Biochemist: The target is prostaglandin E synthase 3: MARQHARTLWYDRPKYVFMEFCVEDSTDVHVLIEDHRIVFSCKNADGVEFYNEIEFYAKVNCKDSQDKRSGRSITCFVRKWKEKVAWPRLTKEDIKLLEKVSTKRPPPAMDDLDDDSDSADATST

The starting design is a 69-residue minibinder: SESYEIYQYDLGNGRYAFLILDKDEPPYFLVKYEDGSIEELPADGKTAKQLKNMSDDQIIALAKRLLAQ

Predicted complex (target, then binder):
């Protein structure tokens, strides 16, 4: 049984590291956060199995960490053990497979004024 | 046990707002965009108690208003 790696994003904050496992419509989601690592597994809608094991750059407070699920991804709020210490990377070792996300808002593409506006009918007609 | 609360709201167009209530800091939103970028917004000076008394629709409207500023 072959397991795939889920695309993983991360974002550094003073108290937390935010992680996102990008699997849509996931089932059988298991997230294990330990003091020095996270283990993630799930299945997508097609039954494909995903598995990630990531060793953190520094110690975290696993008992004070949370995950939230949506139809698009699983987002983990990983509480740092030592607050206000910036992580240069997510992982203990320098692994180039992980994407650090931007902290800047993208330019609005009209959706901040209207959620594709109810005038989407006007643009589609 | 958890020392903070996080509530998730769907803003539409692939965006989600996470309301973060941590007693050691003012409440704020973490808004995640479809491209994976993230924006942090102070919750307009509201307390955790005030925010928890708001409906989901009221929270969503607040987050969208803050994004428009």
């Amino acid at each position: 049984m072959a397991r795939q790696h889920a695309r993983t994003l991360w974002y550094d904050r003073p108290k937390y590291v935010f992680m996102e496992f990008c699997v849509e419509d996931s089932t059988d989601v298991h997230v294990l956060i330990e003091d020095h690592r996270i283990v993630f597994s799930c299945k997508n809608a097609d039954g494909v199995e995903f598995y990630n094991e990531i060793e953190f750059y520094a110690k975290v407070n696993c008992k004070d960490s949370q995950d939230k699920r949506s139809g698009r991804s699983i987002t983990c709020f990983v509480r740092k053990w030592k607050e206000k210490v910036a992580w240069p990377r997510l992982t203990k070792e320098d692994i180039k497979l992980l994407e650090k996300v931007s902290t800047k808002r993208p330019p609005p593409a009209m959706d901040d004024l209207d959620d594709d506006s109810d005038s989407a009918d006007a643009t589609s007609t | 046990s958890e020392s903070y609360e996080i509530y998730q709201y769907d803003l539409g167009n692939g965006r989600y707002a996470f309301l973060i209530l941590d007693k050691d800091e003012p409440p704020y939103f973490l808004v995640k965009y479809e491209d994976g970028s993230i924006e942090e917004l102070p919750a307009d000076g509201k307390t955790a108690k005030q925010l928890k008394n708001m409906s989901d629709d009221q929270i969503i409207a607040l987050a969208k208003r803050l994004l428009a500023q």

Where does it sit?

Structural biologist: Against a target beta sheet, where aromatic Y11, Y16, F18 and F77 lie among charged R13, K15, E20, D64 and R79. All structures and outcomes here are computed predictions, with nothing measured in a lab.

Biochemist: What does I20L/L30W do, in the binder's second and third strands?

Structural biologist: It ranks about level with the start, which remains the parent sequence. The pose shifts: binder residue 20 moves from target F18 to Y16, while the tryptophan keeps target F18 and trades Y11 for F77. The aromatic patch seems to accommodate extra bulk without rewarding it.

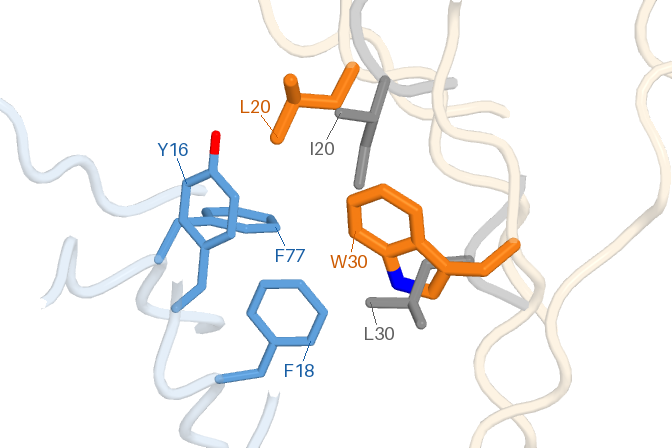
I20L/L30W with target Y16, F18 and F77; old side chains are gray, new ones orange and target residues blue. Throughout, dashed lines are the polar contacts of just the one model drawn; some don't hold up in repeat predictions, and the text doesn't count them.

Biochemist: And D22P, in a binder loop?

Structural biologist: It underperforms in silico. The aspartate forms salt bridges with target K15 and R79 and a hydrogen bond with target Y16. Proline can supply none of these, and the variant has no reliable placement.

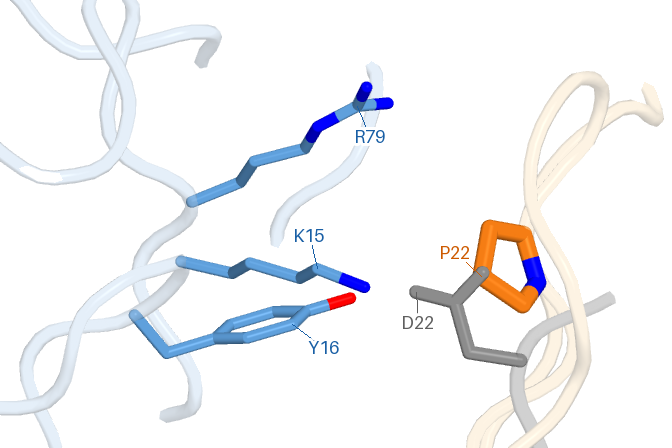
D22P with target K15, Y16 and R79.

Biochemist: What about D22S?

Structural biologist: That also ranks lower, again with an uncertain pose. Serine is polar and lacks proline's backbone constraint, so the likely shared problem is losing the negative charge beside two basic target residues. Binder D22 stays.

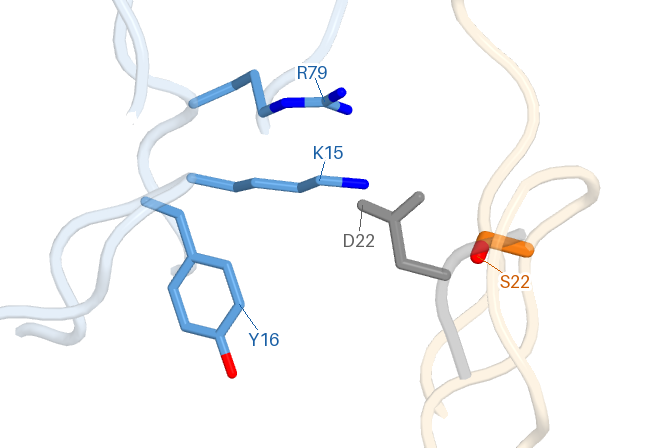
D22S with target K15, Y16 and R79.

Biochemist: How does E2L fare, in the binder's N-terminal loop?

Structural biologist: It is predicted to bind far better and becomes the parent sequence. Glutamate rests against target Q66, whereas leucine lies along D64, S65 and Q66. The broader packing may help, as may removing a negative charge near target D64.

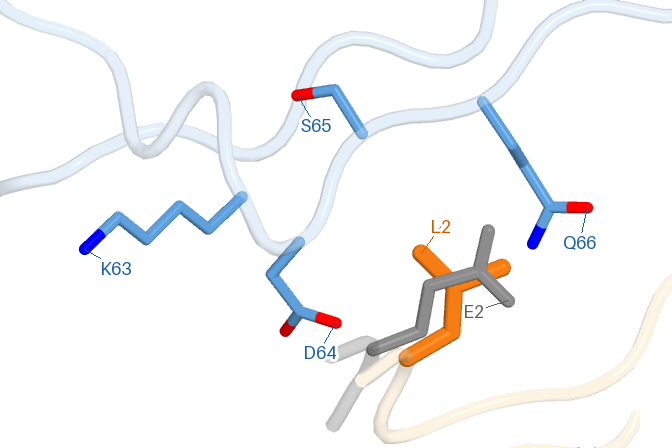
E2L with target K63, D64, S65 and Q66.

Biochemist: What happens with F18L, in the binder's second strand?

Structural biologist: The modelled interaction gets weaker. Phenylalanine spans target T75 and F77, but leucine reaches only F77. The ring probably covers this stretch of sheet more fully, and it is retained.

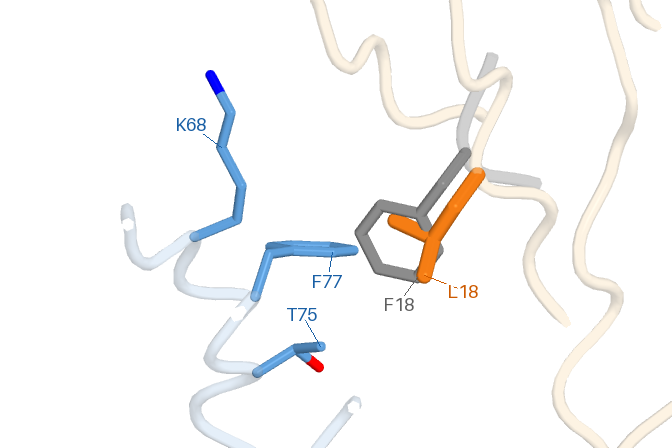
F18L with target K68, T75 and F77.

Biochemist: And S3N/I6E, in the binder's opening loop and first strand?

Structural biologist: The pair ranks far lower, with no trustworthy pose. In the parent sequence, S3 hydrogen-bonds to target D64, while I6 nestles against target Q66, K68 and F77 and makes a backbone hydrogen bond to K68. Burying a charge against F77 could be costly, but this trial cannot separate the mutations.

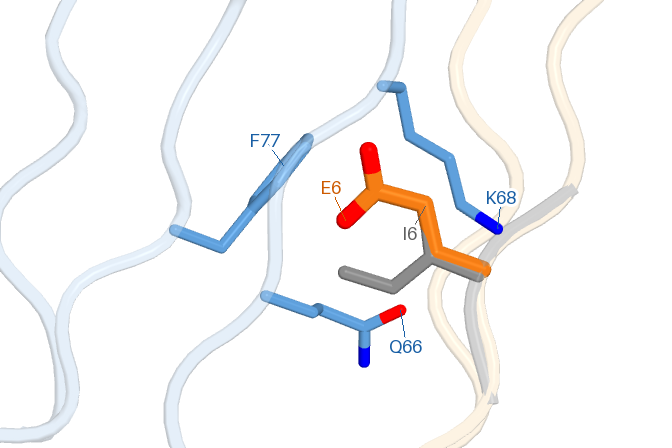
I6E with target Q66, K68 and F77.

Biochemist: Does the loop mutation E25S matter?

Structural biologist: Predicted binding is essentially unchanged. Glutamate only grazes target R13 and K15, while serine hydrogen-bonds to K15. Binder I20 and L30 also pick up target F77, yet there is no net gain, and the mutation is left behind.

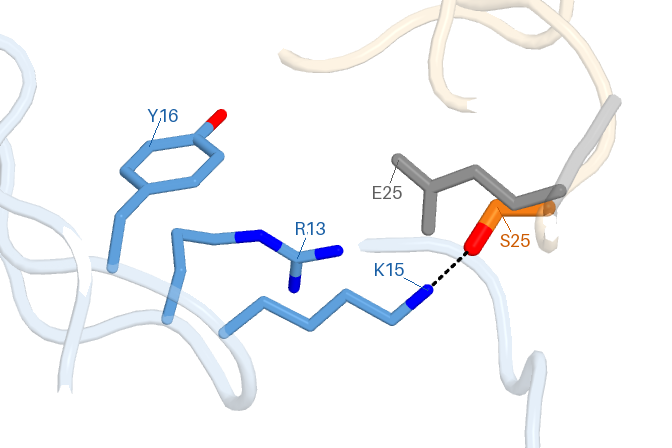
E25S with target R13, K15 and Y16.

Biochemist: What about Y33I, in the third strand?

Structural biologist: It underperforms the parent sequence in silico. Neither side chain holds a consistent target contact, so local packing does not explain it. Contacts rearrange elsewhere, including loss of binder I6's backbone hydrogen bond to target K68, so the effect may be indirect.

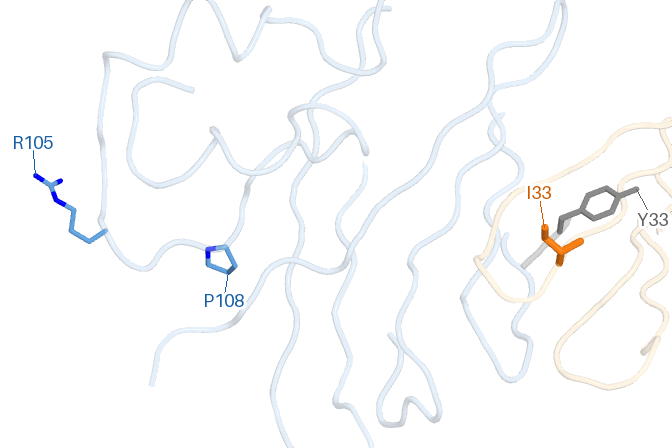
Y33I with target R105 and P108.

Biochemist: And R65Q/A68H, in the binder's second helix?

Structural biologist: The ranking hardly moves, and the parent sequence stands. Neither position engages the target steadily before or after, although binder D35 gains a salt bridge with target K104.

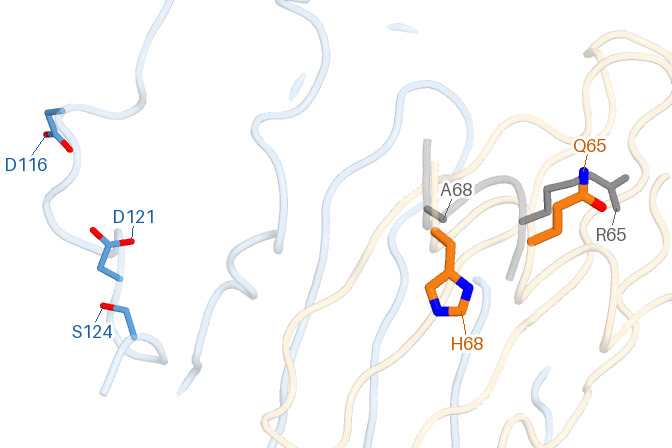
R65Q/A68H with target D116, D121 and S124.

Biochemist: How about K32R/E39G, in the third and fourth strands?

Structural biologist: This pair outperforms the parent sequence in silico and is carried forward. Arginine preserves lysine's salt bridge with target E20, while glycine gives up glancing contacts with target K104 and R105. The pose shifts, bringing binder Y4 and I20 against target F77 and moving binder L30 from target Y11 to Y16. That repacking may contribute, but neither mutation can be credited alone.

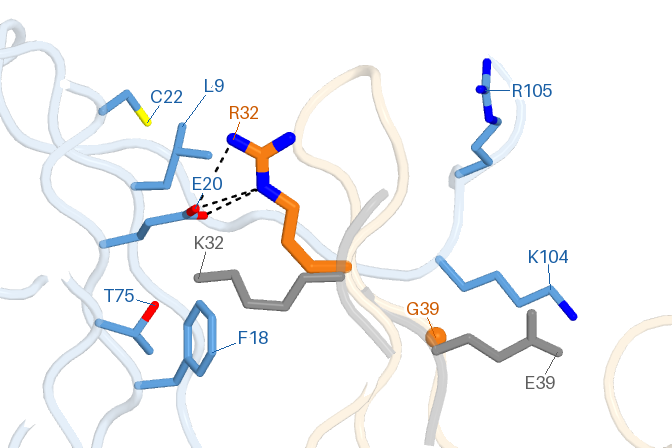
K32R/E39G with target residues including E20, K104 and R105.

Biochemist: What does L30A do in the third strand?

Structural biologist: The modelled interaction gets much weaker, and the binder cannot be placed with confidence. The leucine, which stays, leans on target Y16 in the parent sequence. Since tryptophan is tolerated alongside I20L, alanine is probably too small to reach the aromatic patch.

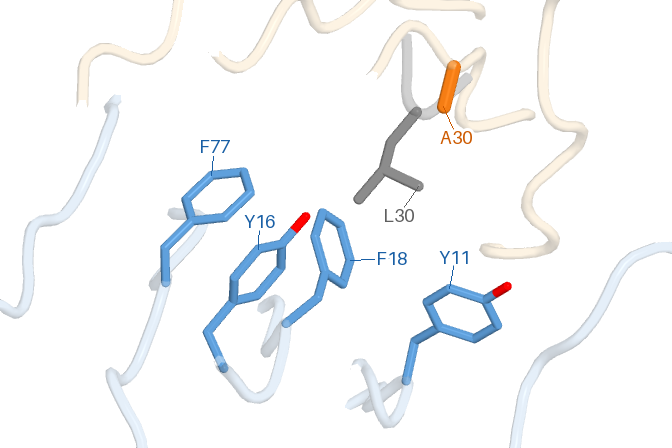
L30A with target Y11, Y16, F18 and F77.

Biochemist: And Y4W, back in the N-terminal loop?

Structural biologist: It ranks higher and joins the parent sequence. Tryptophan loses tyrosine's hydrogen bond to the backbone of target F77, but keeps those with D64 and Q66. It still lies against target F77 and R79 and adds Y16, while a shift in pose returns binder L30 to target Y11 and F18. The larger ring plausibly fills this aromatic corner better.

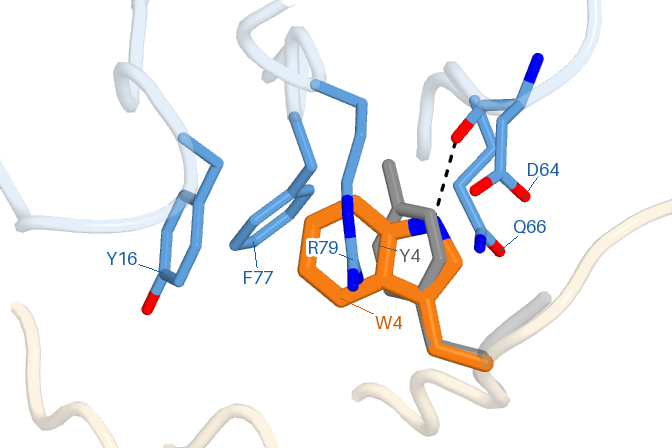
Y4W with target Y16, D64, Q66, F77 and R79.

Biochemist: What comes of S3D/Y33Q?

Structural biologist: It is predicted to bind worse. Binder residue 3 keeps its backbone hydrogen bond to target D64, but swaps serine's side-chain bond for a close approach of two negative charges. Binder residue 33, which by now rests on target K104 and P106, moves to P107 as glutamine. Repulsion is a reasonable suspect, though either mutation could contribute.

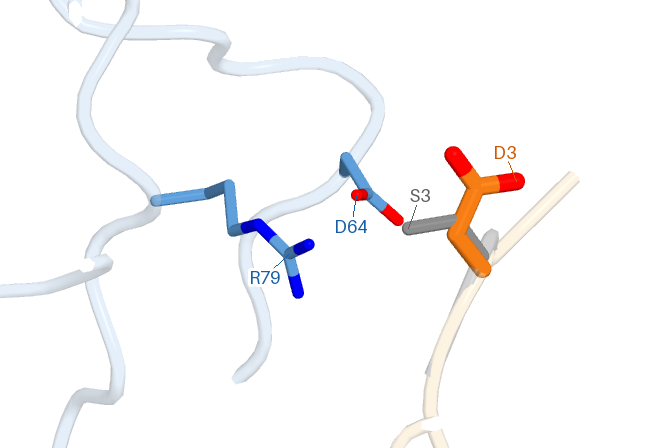
S3D with target D64 and R79.

Biochemist: And I6V/F18Y, in the first two strands?

Structural biologist: They make no clear difference in silico and are not kept. Valine preserves isoleucine's contacts. Tyrosine still covers target T75 and F77, exchanging target F18 for K68. Together, these similar shapes appear to do the same job.

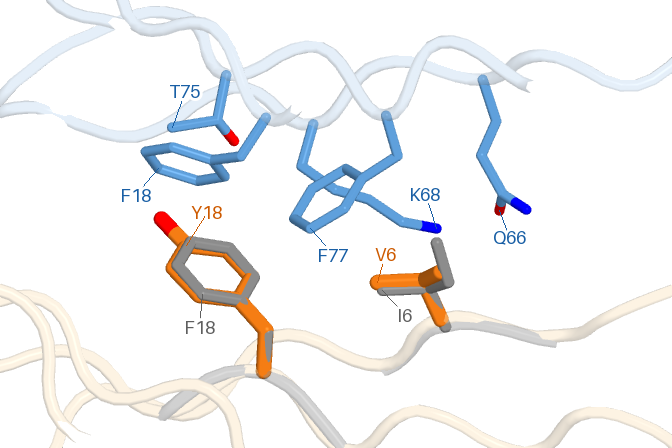
I6V/F18Y with target F18, Q66, K68, T75 and F77.

Biochemist: What about L2P?

Structural biologist: It ranks about the same, so leucine stays. Proline touches target D64 but loses Q66, suggesting that leucine's broader packing is dispensable here.

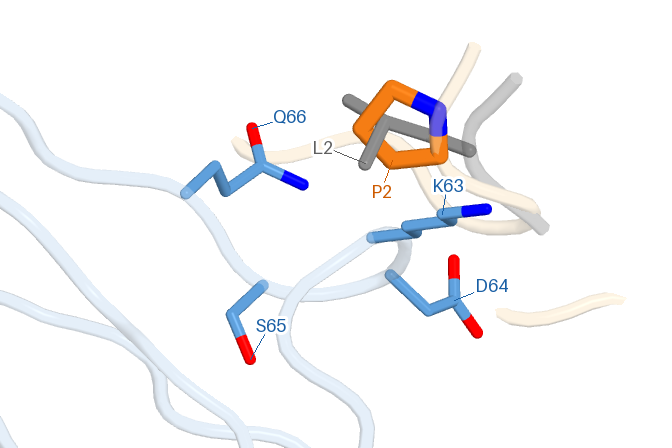
L2P with target K63, D64, S65 and Q66.

Biochemist: How does L2K/Y33D compare?

Structural biologist: The modelled interaction holds steady, and neither is adopted. Lysine lies along target D64 and S65 and hydrogen-bonds to the backbone of K63. Aspartate forms a salt bridge with target K104 as binder D35 loses its own, perhaps an even trade. The mutations could mask each other, but this result and L2P suggest that the benefit of E2L comes mostly from removing glutamate.

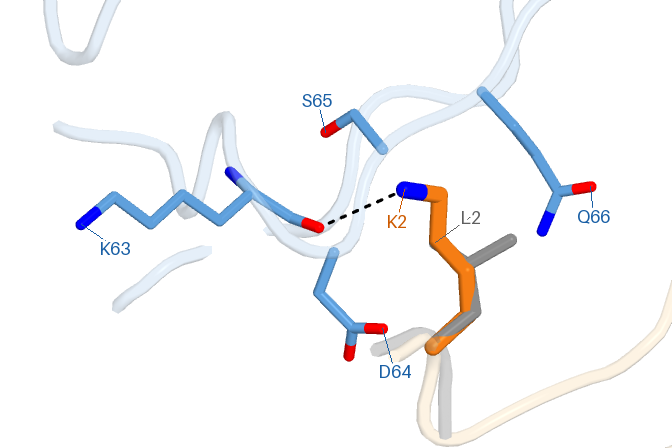
L2K with target K63, D64, S65 and Q66.

Biochemist: And S37T, in the fourth strand?

Structural biologist: It is predicted to bind about equally well, and serine stays. Both residues sit against target K104, so the added methyl seems to offer little. Binder R32 also loses its packing against target E20.

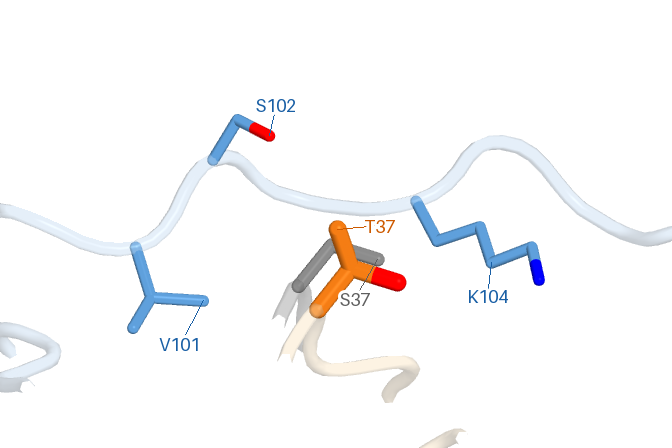
S37T with target V101, S102 and K104.

Biochemist: Which design ranks best overall?

Structural biologist: The one carrying E2L/Y4W/K32R/E39G, which ranks far above the start and has a confidently predicted interface: SLSWEIYQYDLGNGRYAFLILDKDEPPYFLVRYEDGSIGELPADGKTAKQLKNMSDDQIIALAKRLLAQ

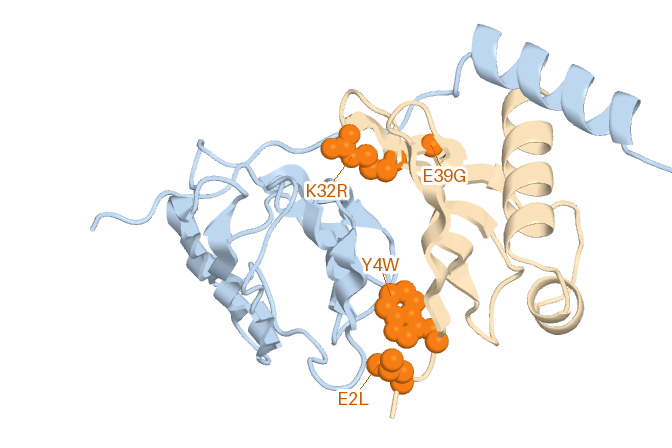
The whole complex, with the target pale blue, the binder pale orange and E2L/Y4W/K32R/E39G as orange spheres.

Biochemist: So what does this target want from a binder?

Structural biologist: The predictions favor substantial hydrophobic side chains over its sheet: tryptophan at binder position 4, an aromatic ring at 18 and probably a branched aliphatic residue at 6, all meeting target F77, plus leucine-sized bulk at 30 against target Y11 and F18.

Around that core, they favor complementary polar groups, most clearly aspartate at binder position 22 for target K15 and R79. The best design also pairs its S3 with target D64 and its R32 with target E20, and keeps tyrosine at 33, where isoleucine ranks lower for unclear reasons. The predictions argue against shrinking binder residue 18 or 30, neutralizing 22, or placing an acid at 2 and, less certainly, at 3 or 6.